Client: The target is a bacterial DNA recombinase: MSLPGDLVVADEVNVLTAYLPELAPHDRDRVDDYVARASAESTLRAYQSDWRLFCAWCAENGYRSLPATPAIVAAFLTLLAERGFVPQAPQQSGGGRAAVAKPLGRSTIGRRLAAIVFAHRAAGVDPPTHQRDAARLDKAMRAIRRDKRDDPSGKKRPADGDVLRDMLRTISGDDLRAYRDRALLAIGMAGAFRRSELVAITVGRVSDEARGLLVRVPTSKTDQEGRGHSVAIPDGRRLEPVRHYRAWLEKAAIDSGPVFRKLTPQGRLTDHPMSAQGVALVVKAAARSAGYPEALFSGHSLRAGFLTEAGRQNANLFKMREHSRHASIDMVAEYVRDHERFREHAGEGFL

The starting minibinder is: MTFDELFMEHLFKLLSGQITLEEFVEEMLEAAEEFVDEYEDEHADVVDEDEDASEEIEEAIDDFMDDAFDKIKDVIVMYAKFVKKNGDDSDDDD

Here is the predicted structure of the unmutated complex.
């Protein structure tokens, strides 16, 4: 008889401790404390749901779920990657939509593995990732990560530097909409603005400086003290966000109020800011015009594009791997401290 | 598993050299999209039937995505500072 599908919740969530052996005890304790405070009922519920799915699959195939072998876990994760899995429905299910199995993404598969590891550690047994024959599971995970990385079908795509340049090239008109849309795309990506921030930019909050623009962003719901922040947008040679900004304001004769405004169907300027949905439509239309499937883009694509480019640029700077042990510990501790400050300011525990 | 817990797991992989910063960003962006997909699946019936509830769901998704992006950005900035700081020390070990 396999163990029940419910997770045994005798101890705190310990997923990160499977990855902590390289941290000093003090820093490990800080990370554990952060995880414990962030680990709410929702986390345990998610792991319980993921664990039940694994147990159901094991039961359907005659496998032992706890302890699970690396081979069994590898088979399950491979199935998730290729086809997905939905447990057999109870007989005589009379209503509702039937769930359809679909291939899962790289990070969701990682989450499924994490739930299995958690269940084993909570039960006091070595997880499949730490057994002598774990090499098969490691190999399967590497293959899954490679396959999902090389097959972008159906995944949202960032508007990185190359994509954005292609989009800007297709917006070649001399009308108000063309000027607005070029500025919107270039500024939105270069500043990594949330859609709500981008549409809220006013001329009075932009300082046109010698080296670029300084954009004051108003408070968000997470900034309870009302401080806001400033975003620097440098003069750029490739995407030229500052040039497009200035050209738009000049073309539209905008000297105050919202920078990015709605246009009438006839292309006339209004005094109303664009909506966040309007930003998404501009991104999708530009993607389509540039030959990209528009369904792969969203209003988040500009921020995602910036992060992708920044990740690429900084990946080439990492060259002190063997010396980074102490550096890695300091970086984790600094990240945890920063998020503790936010929790203390923002959270009363209801978050 | 919450997004924050997955994020910390990937942060440790990044800092231990198991993944690159580029891989970290790609994987966390993908994870955010998958959390959104699961959230949308859970609320599919409500979205079809109630415009006010649909708007609240869209706002929750936007807030989640923006918060995820902020976390990713913070790691990129912190990582770049960290690499520069260690590269500027007297340890010139090229």
């Amino acid at each position: 008889m396999s163990l029940p599908g419910d997770l045994v919740v005798a101890d705190e969530v310990n997923v990160l401790t499977a990855y902590l052996p390289e941290l000093a005890p003090h820093d490990r304790d800080r990370v554990d404390d952060y995880v414990a405070r962030a680990s709410a009922e929702s986390t345990l519920r998610a792991y319980q749901s993921d664990w039940r799915l694994f147990c159901a699959w094991c039961a359907e195939n005659g496998y032992r779920s706890l302890p699970a072998t690396p081979a069994i876990v590898a088979a399950f994760l491979t199935l998730l990657a290729e086809r997905g899995f939905v447990p057999q429905a109870p007989q005589q299910s009379g209503g509702g939509r039937a769930a359809v199995a679909k291939p899962l993404g790289r990070s969701t598969i990682g989450r499924r593995l994490a739930a299995i590891v958690f269940a084993h550690r909570a039960a006091g047994v070595d997880p499949p990732t730490h057994q002598r024959d774990a090499a098969r599971l490691d190999k399967a995970m590497r293959a899954i990560r490679r396959d999902k990385r090389d097959d972008p079908s159906g995944k949202k795509r960032p508007a990185d530097g190359d994509v954005l340049r292609d989009m800007l090239r297709t917006i070649s008109g001399d009308d108000l909409r063309a000027y607005r849309d070029r500025a919107l795309l270039a500024i939105g990506m270069a500043g990594a603005f949330r859609r709500s921030e981008l549409v809220a930019i006013t001329v009075g909050r932009v300082s046109d400086e010698a080296r670029g623009l300084l954009v004051r962003v108003p408070t968000s719901k997470t900034d309870q003290e009302g401080r806001g922040h400033s975003v620097a947008i440098p003069d750029g040679r490739r995407l030229e966000p500052v040039r497009h900004y200035r050209a738009w304001l000049e073309k539209a004769a905008i000297d105050s109020g919202p920078v990015f405004r709605k246009l009438t169907p006839q292309g006339r300027l209004t005094d109303h800011p664009m909506s966040a949905q309007g930003v998404a439509l501009v991104v999708k239309a530009a993607a389509r015009s540039a030959g990209y499937p528009e369904a792969l883009f969203s209003g988040h694509s500009l921020r995602a594009g910036f992060l992708t480019e920044a990740g690429r640029q900084n990946a080439n700077l990492f060259k002190m791997r063997e010396h980074s042990r102490h550096a890695s510990i300091d970086m984790v501790a600094e990240y945890v401290r920063d998020h503790e400050r936010f929790r203390e300011h923002a959270g009363e525990g209801f978050l | 598993m919450t997004f924050d817990e997955l994020f910390m797991e990937h942060l440790f992989k990044l800092l231990s050299g198991q993944i690159t910063l580029e891989e970290f960003v790609e994987e966390m962006l993908e994870a955010a999209e998958e959390f959104v997909d699961e959230y949308e699946d859970e609320h599919a019936d409500v979205v079809d039937e109630d415009e006010d509830a649909s708007e609240e769901i869209e706002e929750a998704i936007d807030d989640f995505m923006d918060d995820a992006f902020d976390k990713i950005k913070d790691v990129i900035v912190m990582y770049a500072k960290f690499v520069k700081k260690n590269g500027d020390d007297s340890d010139d070990d090229d």

Consultant: Every structure and binding outcome here is predicted, and none is measured.

Client: What does the binder swap Glu26→Arg do to the interaction?

Consultant: Nothing notable is predicted, so the starting design stays. Glu26, in helix 2, forms a salt bridge with target Arg149, while arginine finds no steady partner and the binder shifts. That bridge seems dispensable.

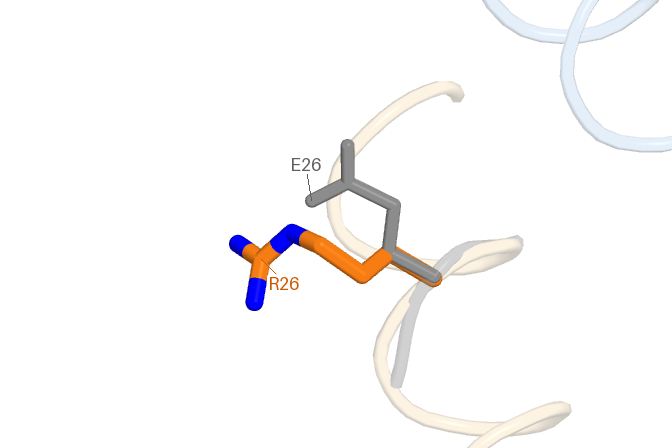
Glu26→Arg, with the old binder overlaid on the new pose, the old side chain gray and the new orange; target residues, otherwise blue, are too distant to appear. Here and below, any dashes link polar atoms that lie close in one sampled model; the text goes by what most predictions agree on, which may be fewer bonds.

Client: Would a design with Glu5→Lys, Val25→Tyr and Ile76→Gln be preferred?

Consultant: No, the starting design is predicted to bind better and stays. Binder Glu5 hydrogen-bonds to target Thr43, while Val25 in helix 2 and Ile76 in helix 3 both rest against target Leu307. The variant cannot be placed reliably. Added bulk and polarity may spoil that hydrophobic patch, but no swap can be blamed alone.

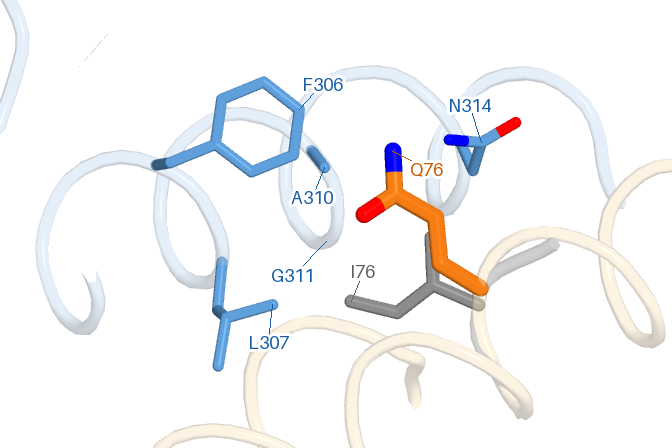
Ile76→Gln overlaid on the earlier pose, near target Leu307, Ala310 and Gly311.

Client: Is Phe82→Trp better, worse or the same for binding?

Consultant: Far better in the prediction, making this the best design so far. In helix 3, phenylalanine touches target Ala327, Asp330 and Met331. Tryptophan keeps the alanine and methionine and trades Asp330 for target His323 as the binder shifts. Its larger ring probably covers this surface more fully.

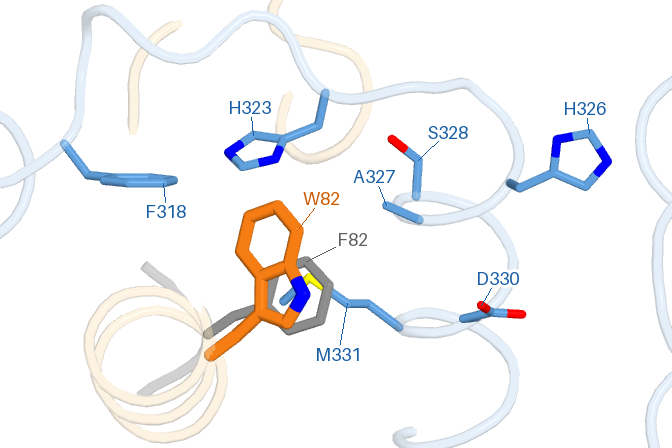
Phe82→Trp among target Phe318, His323, Ala327 and Met331.

Client: Will the target be bound less tightly after Glu38→Lys and Phe69→Tyr?

Consultant: Yes, far less tightly by prediction, so both are dropped. Binder Glu38 pairs with target Arg111 and Arg112, and binder Phe69 nestles against target His300, Arg303, Ala304 and Leu307. No trustworthy pose emerges for the variant. Lysine may repel the arginines, and tyrosine's hydroxyl may fit poorly in a packed site.

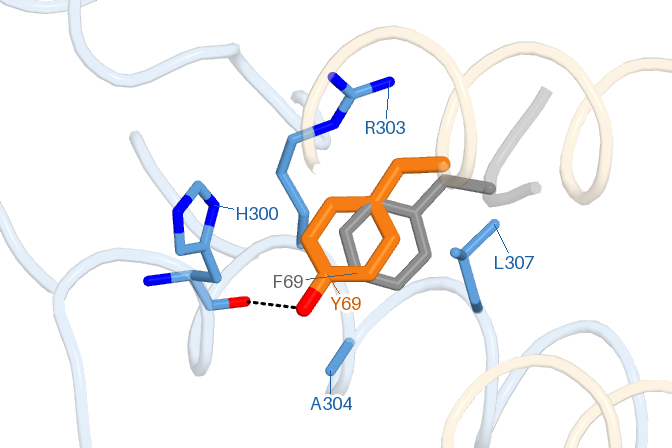
Phe69→Tyr beside target His300, Arg303, Ala304 and Leu307.

Client: What do Asp62→Tyr and Lys71→Met, both in helix 3, do to the interaction?

Consultant: They loosen the modelled interaction and are not kept. Asp62 makes a salt bridge with target Arg195 and a hydrogen bond to target His300, whereas tyrosine merely leans on both. Binder position 71 only grazes target Tyr335 either way, so the lost polar bonds are the likelier cause.

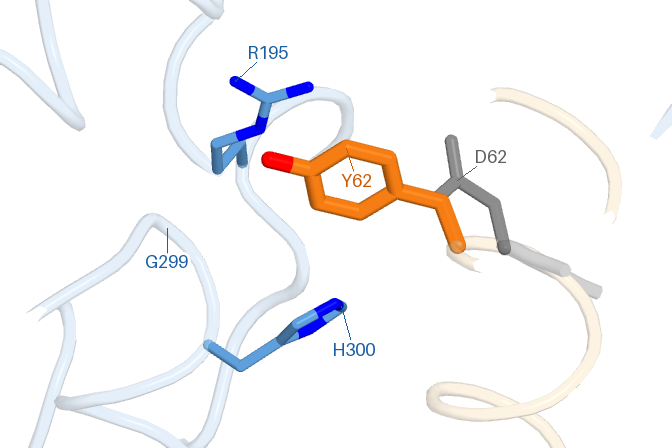
Asp62→Tyr beside target Arg195 and His300.

Client: Would Glu5→Ser, Glu26→Asp and Glu34→Val be preferred over the best design so far?

Consultant: No, they are predicted to weaken binding and are discarded. Glu34, in helix 2, hydrogen-bonds to the backbone of target Arg106, Ser107 and Thr108, which valine's side chain cannot do. Binder Ser5 loses target Thr43, and binder Asp26 just brushes target Thr308. The missing hydrogen bonds plausibly matter, though the pose also moves.

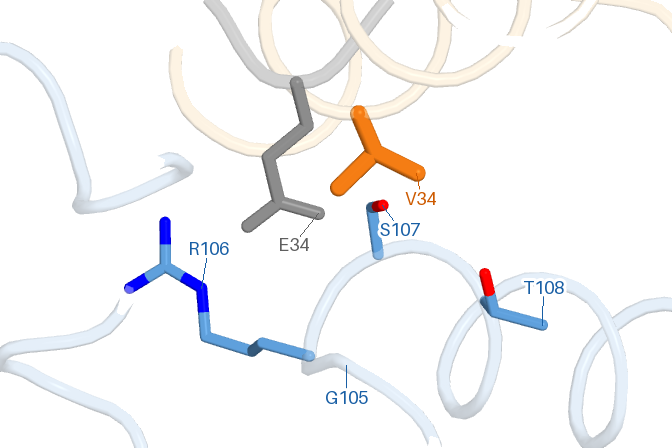
Glu34→Val beside target Gly105, Arg106, Ser107 and Thr108.

Client: Is a design with Met1→Ile, Leu21→His and Met78→Ile better, worse or the same?

Consultant: Worse, as computed, so none carries forward. Binder Ile1 adds target Tyr47, and binder His21 adds target Ala315. Binder position 78 keeps target Tyr335 but exchanges Met331 for Glu334. The binder shifts and loses hydrophobic contacts elsewhere, including its Ile76 against target Leu307, which may outweigh the additions.

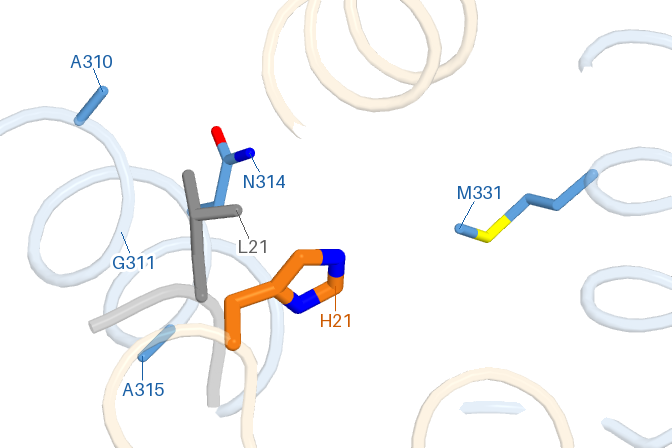
Leu21→His near target Gly311, Asn314 and Ala315.

Client: Will the target be bound less tightly after Leu15→Ala and Val83→Ile?

Consultant: No, far more tightly in the model, and this becomes the best design so far. In helix 1, Leu15 touches target Ser328, Met331 and Val332, while the smaller alanine sits against Ile329 and Val332. In helix 3, Ile83 keeps valine's contacts with target Leu317 and Phe318, adding Asn314 and a backbone hydrogen bond with Arg321. Less bulk at one site and more at the other may seat the helices better, but the effects cannot be separated.

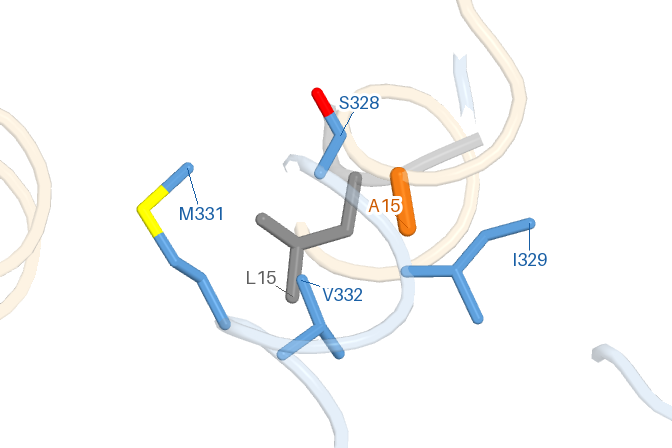
Leu15→Ala beside target Ser328, Ile329, Met331 and Val332.

Client: What do Leu29→Asn, Lys73→Thr and Ile76→Arg do to the interaction?

Consultant: They are predicted to loosen it greatly and are dropped. Binder Leu29 lies against target Ala304, and binder Lys73 and Ile76 against target Leu307. The variant has no dependable placement. Polar or charged groups replacing hydrocarbon contacts probably suit this greasy surface poorly.

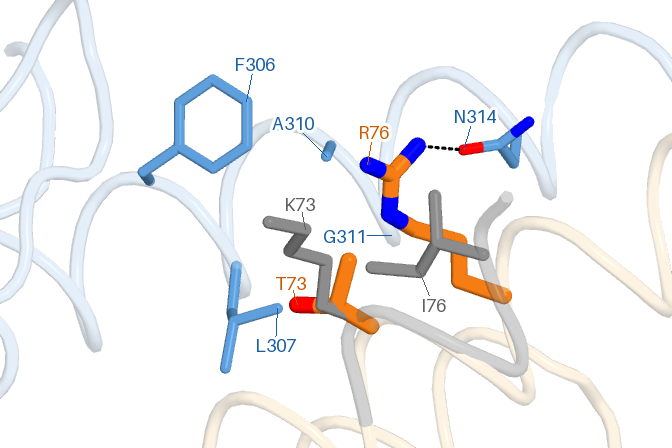
Ile76→Arg and Lys73→Thr near target Leu307, Ala310 and Gly311.

Client: Would Glu5→Gln be preferred?

Consultant: No, neither design is expected to bind better, so glutamate stays. Here Glu5 has no steady partner, and glutamine hydrogen-bonds to target Thr43. Losses elsewhere, including binder Phe12 against target Val332, may offset that.

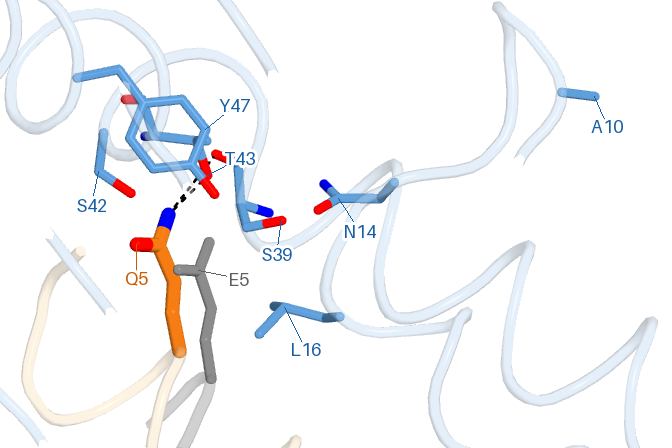
Glu5→Gln near target Leu16, Thr43 and Tyr47.

Client: Is a design with Glu9→Gln, Lys13→Ala and Asp48→Glu better, worse or the same?

Consultant: Better by prediction, and it becomes the best design so far. In helix 1, Glu9 and Lys13 both touch target Tyr19; glutamine only skims it and alanine lets go. However, Lys13 also sits near the target's positive Arg145, which pairs with binder Glu27 in the variant. Relieved repulsion is a plausible reason, though no swap is isolated. Binder position 48 has no stable contact either way.

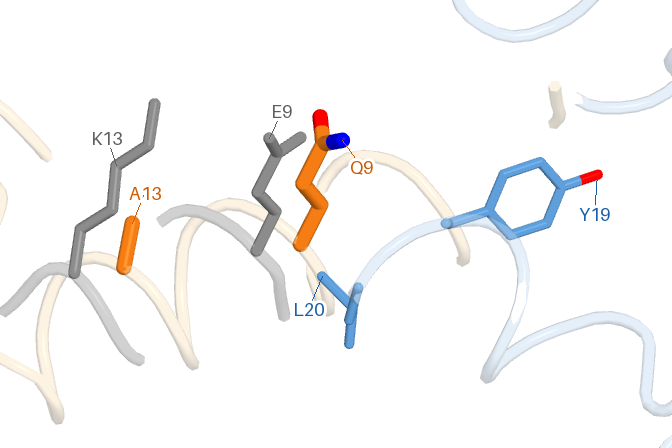
Glu9→Gln and Lys13→Ala near target Tyr19 and Leu20.

Client: Will the target be bound less tightly after Glu48→Arg?

Consultant: No, about equally tightly in the model, so Glu48 stays. Neither side chain at this helix 2 position holds on to the target, which probably explains why reversing the charge matters little.

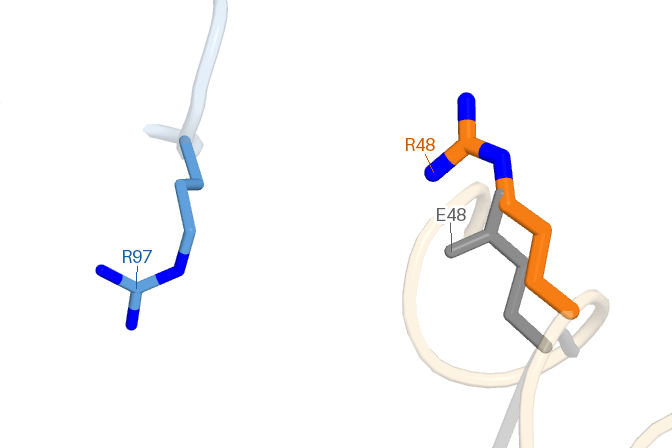
Glu48→Arg near target Arg97.

Client: What do Asp66→Glu and Asp74→Trp, in helix 3, do to the interaction?

Consultant: They loosen the predicted interaction sharply and are rejected. Glu66 keeps aspartate's salt bridge with target Arg303 and adds a hydrogen bond to target His300. Trp74 replaces a hydrogen bond to target His339 with broad contact around it. These contacts don't readily explain so large a drop, although binder Ala15 and Ile76 lose some packing.

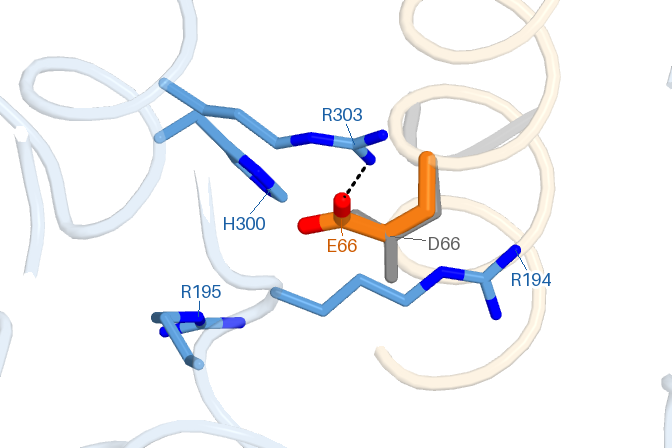
Asp66→Glu among target Arg194, Arg195, His300 and Arg303.

Client: Would Asp63→Glu be preferred?

Consultant: No, predicted binding is about the same, so aspartate stays. Asp63, in helix 3, pairs with target Lys221, while the longer glutamate only brushes target Thr222. That salt bridge appears to contribute little.

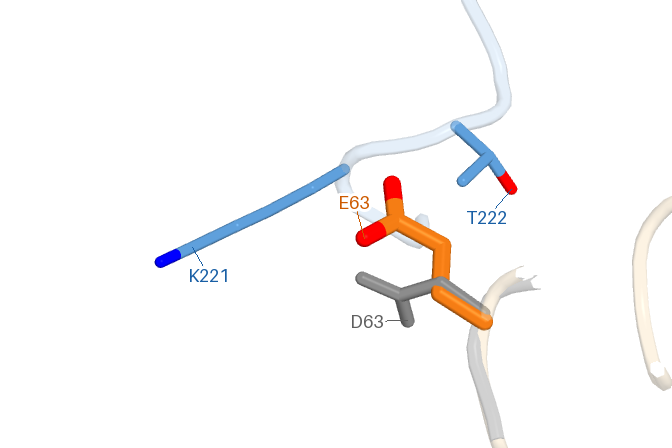
Asp63→Glu near target Lys221 and Thr222.

Client: Which design is best overall?

Consultant: The one carrying Glu9→Gln, Lys13→Ala, Leu15→Ala, Asp48→Glu, Phe82→Trp and Val83→Ile, predicted to bind far better than the start: MTFDELFMQHLFALASGQITLEEFVEEMLEAAEEFVDEYEDEHADVVEEDEDASEEIEEAIDDFMDDAFDKIKDVIVMYAKWIKKNGDDSDDDD

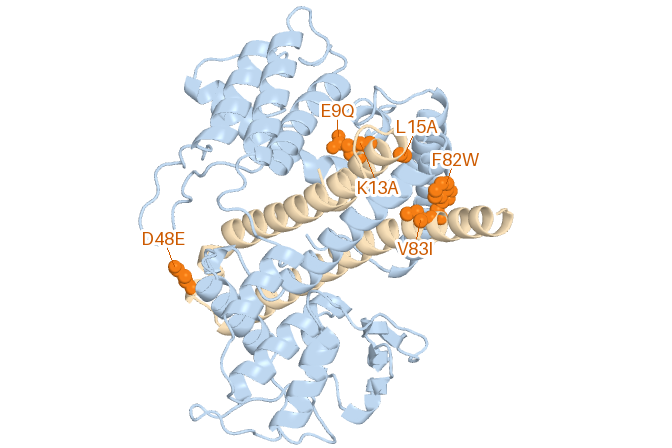
The final complex, with the target pale blue, the binder pale orange and the changed side chains as orange spheres.

Client: What does this target want from a binder?

Consultant: The predictions favor hydrophobic packing supported by acidic side chains. The clearest preference is tryptophan at binder position 82, against target Phe318, Ala327 and Met331. The binder's small Ala15 and branched Ile83 are favored as a pair, while its Val25, Leu29, Phe69 and Ile76 cover the target surface around Ala304 and Leu307.

Evidence from combined swaps also favors keeping binder Glu38 and Asp62 facing target arginines, Glu34 bonded to the target backbone, and aspartates at binder positions 66 and 74. Binder positions 26, 48 and 63 tolerate the single swaps tried. The predictions argue against polar groups in the hydrophobic patch, especially at binder position 76, and against positive charges near target Arg111, Arg112 or Arg145.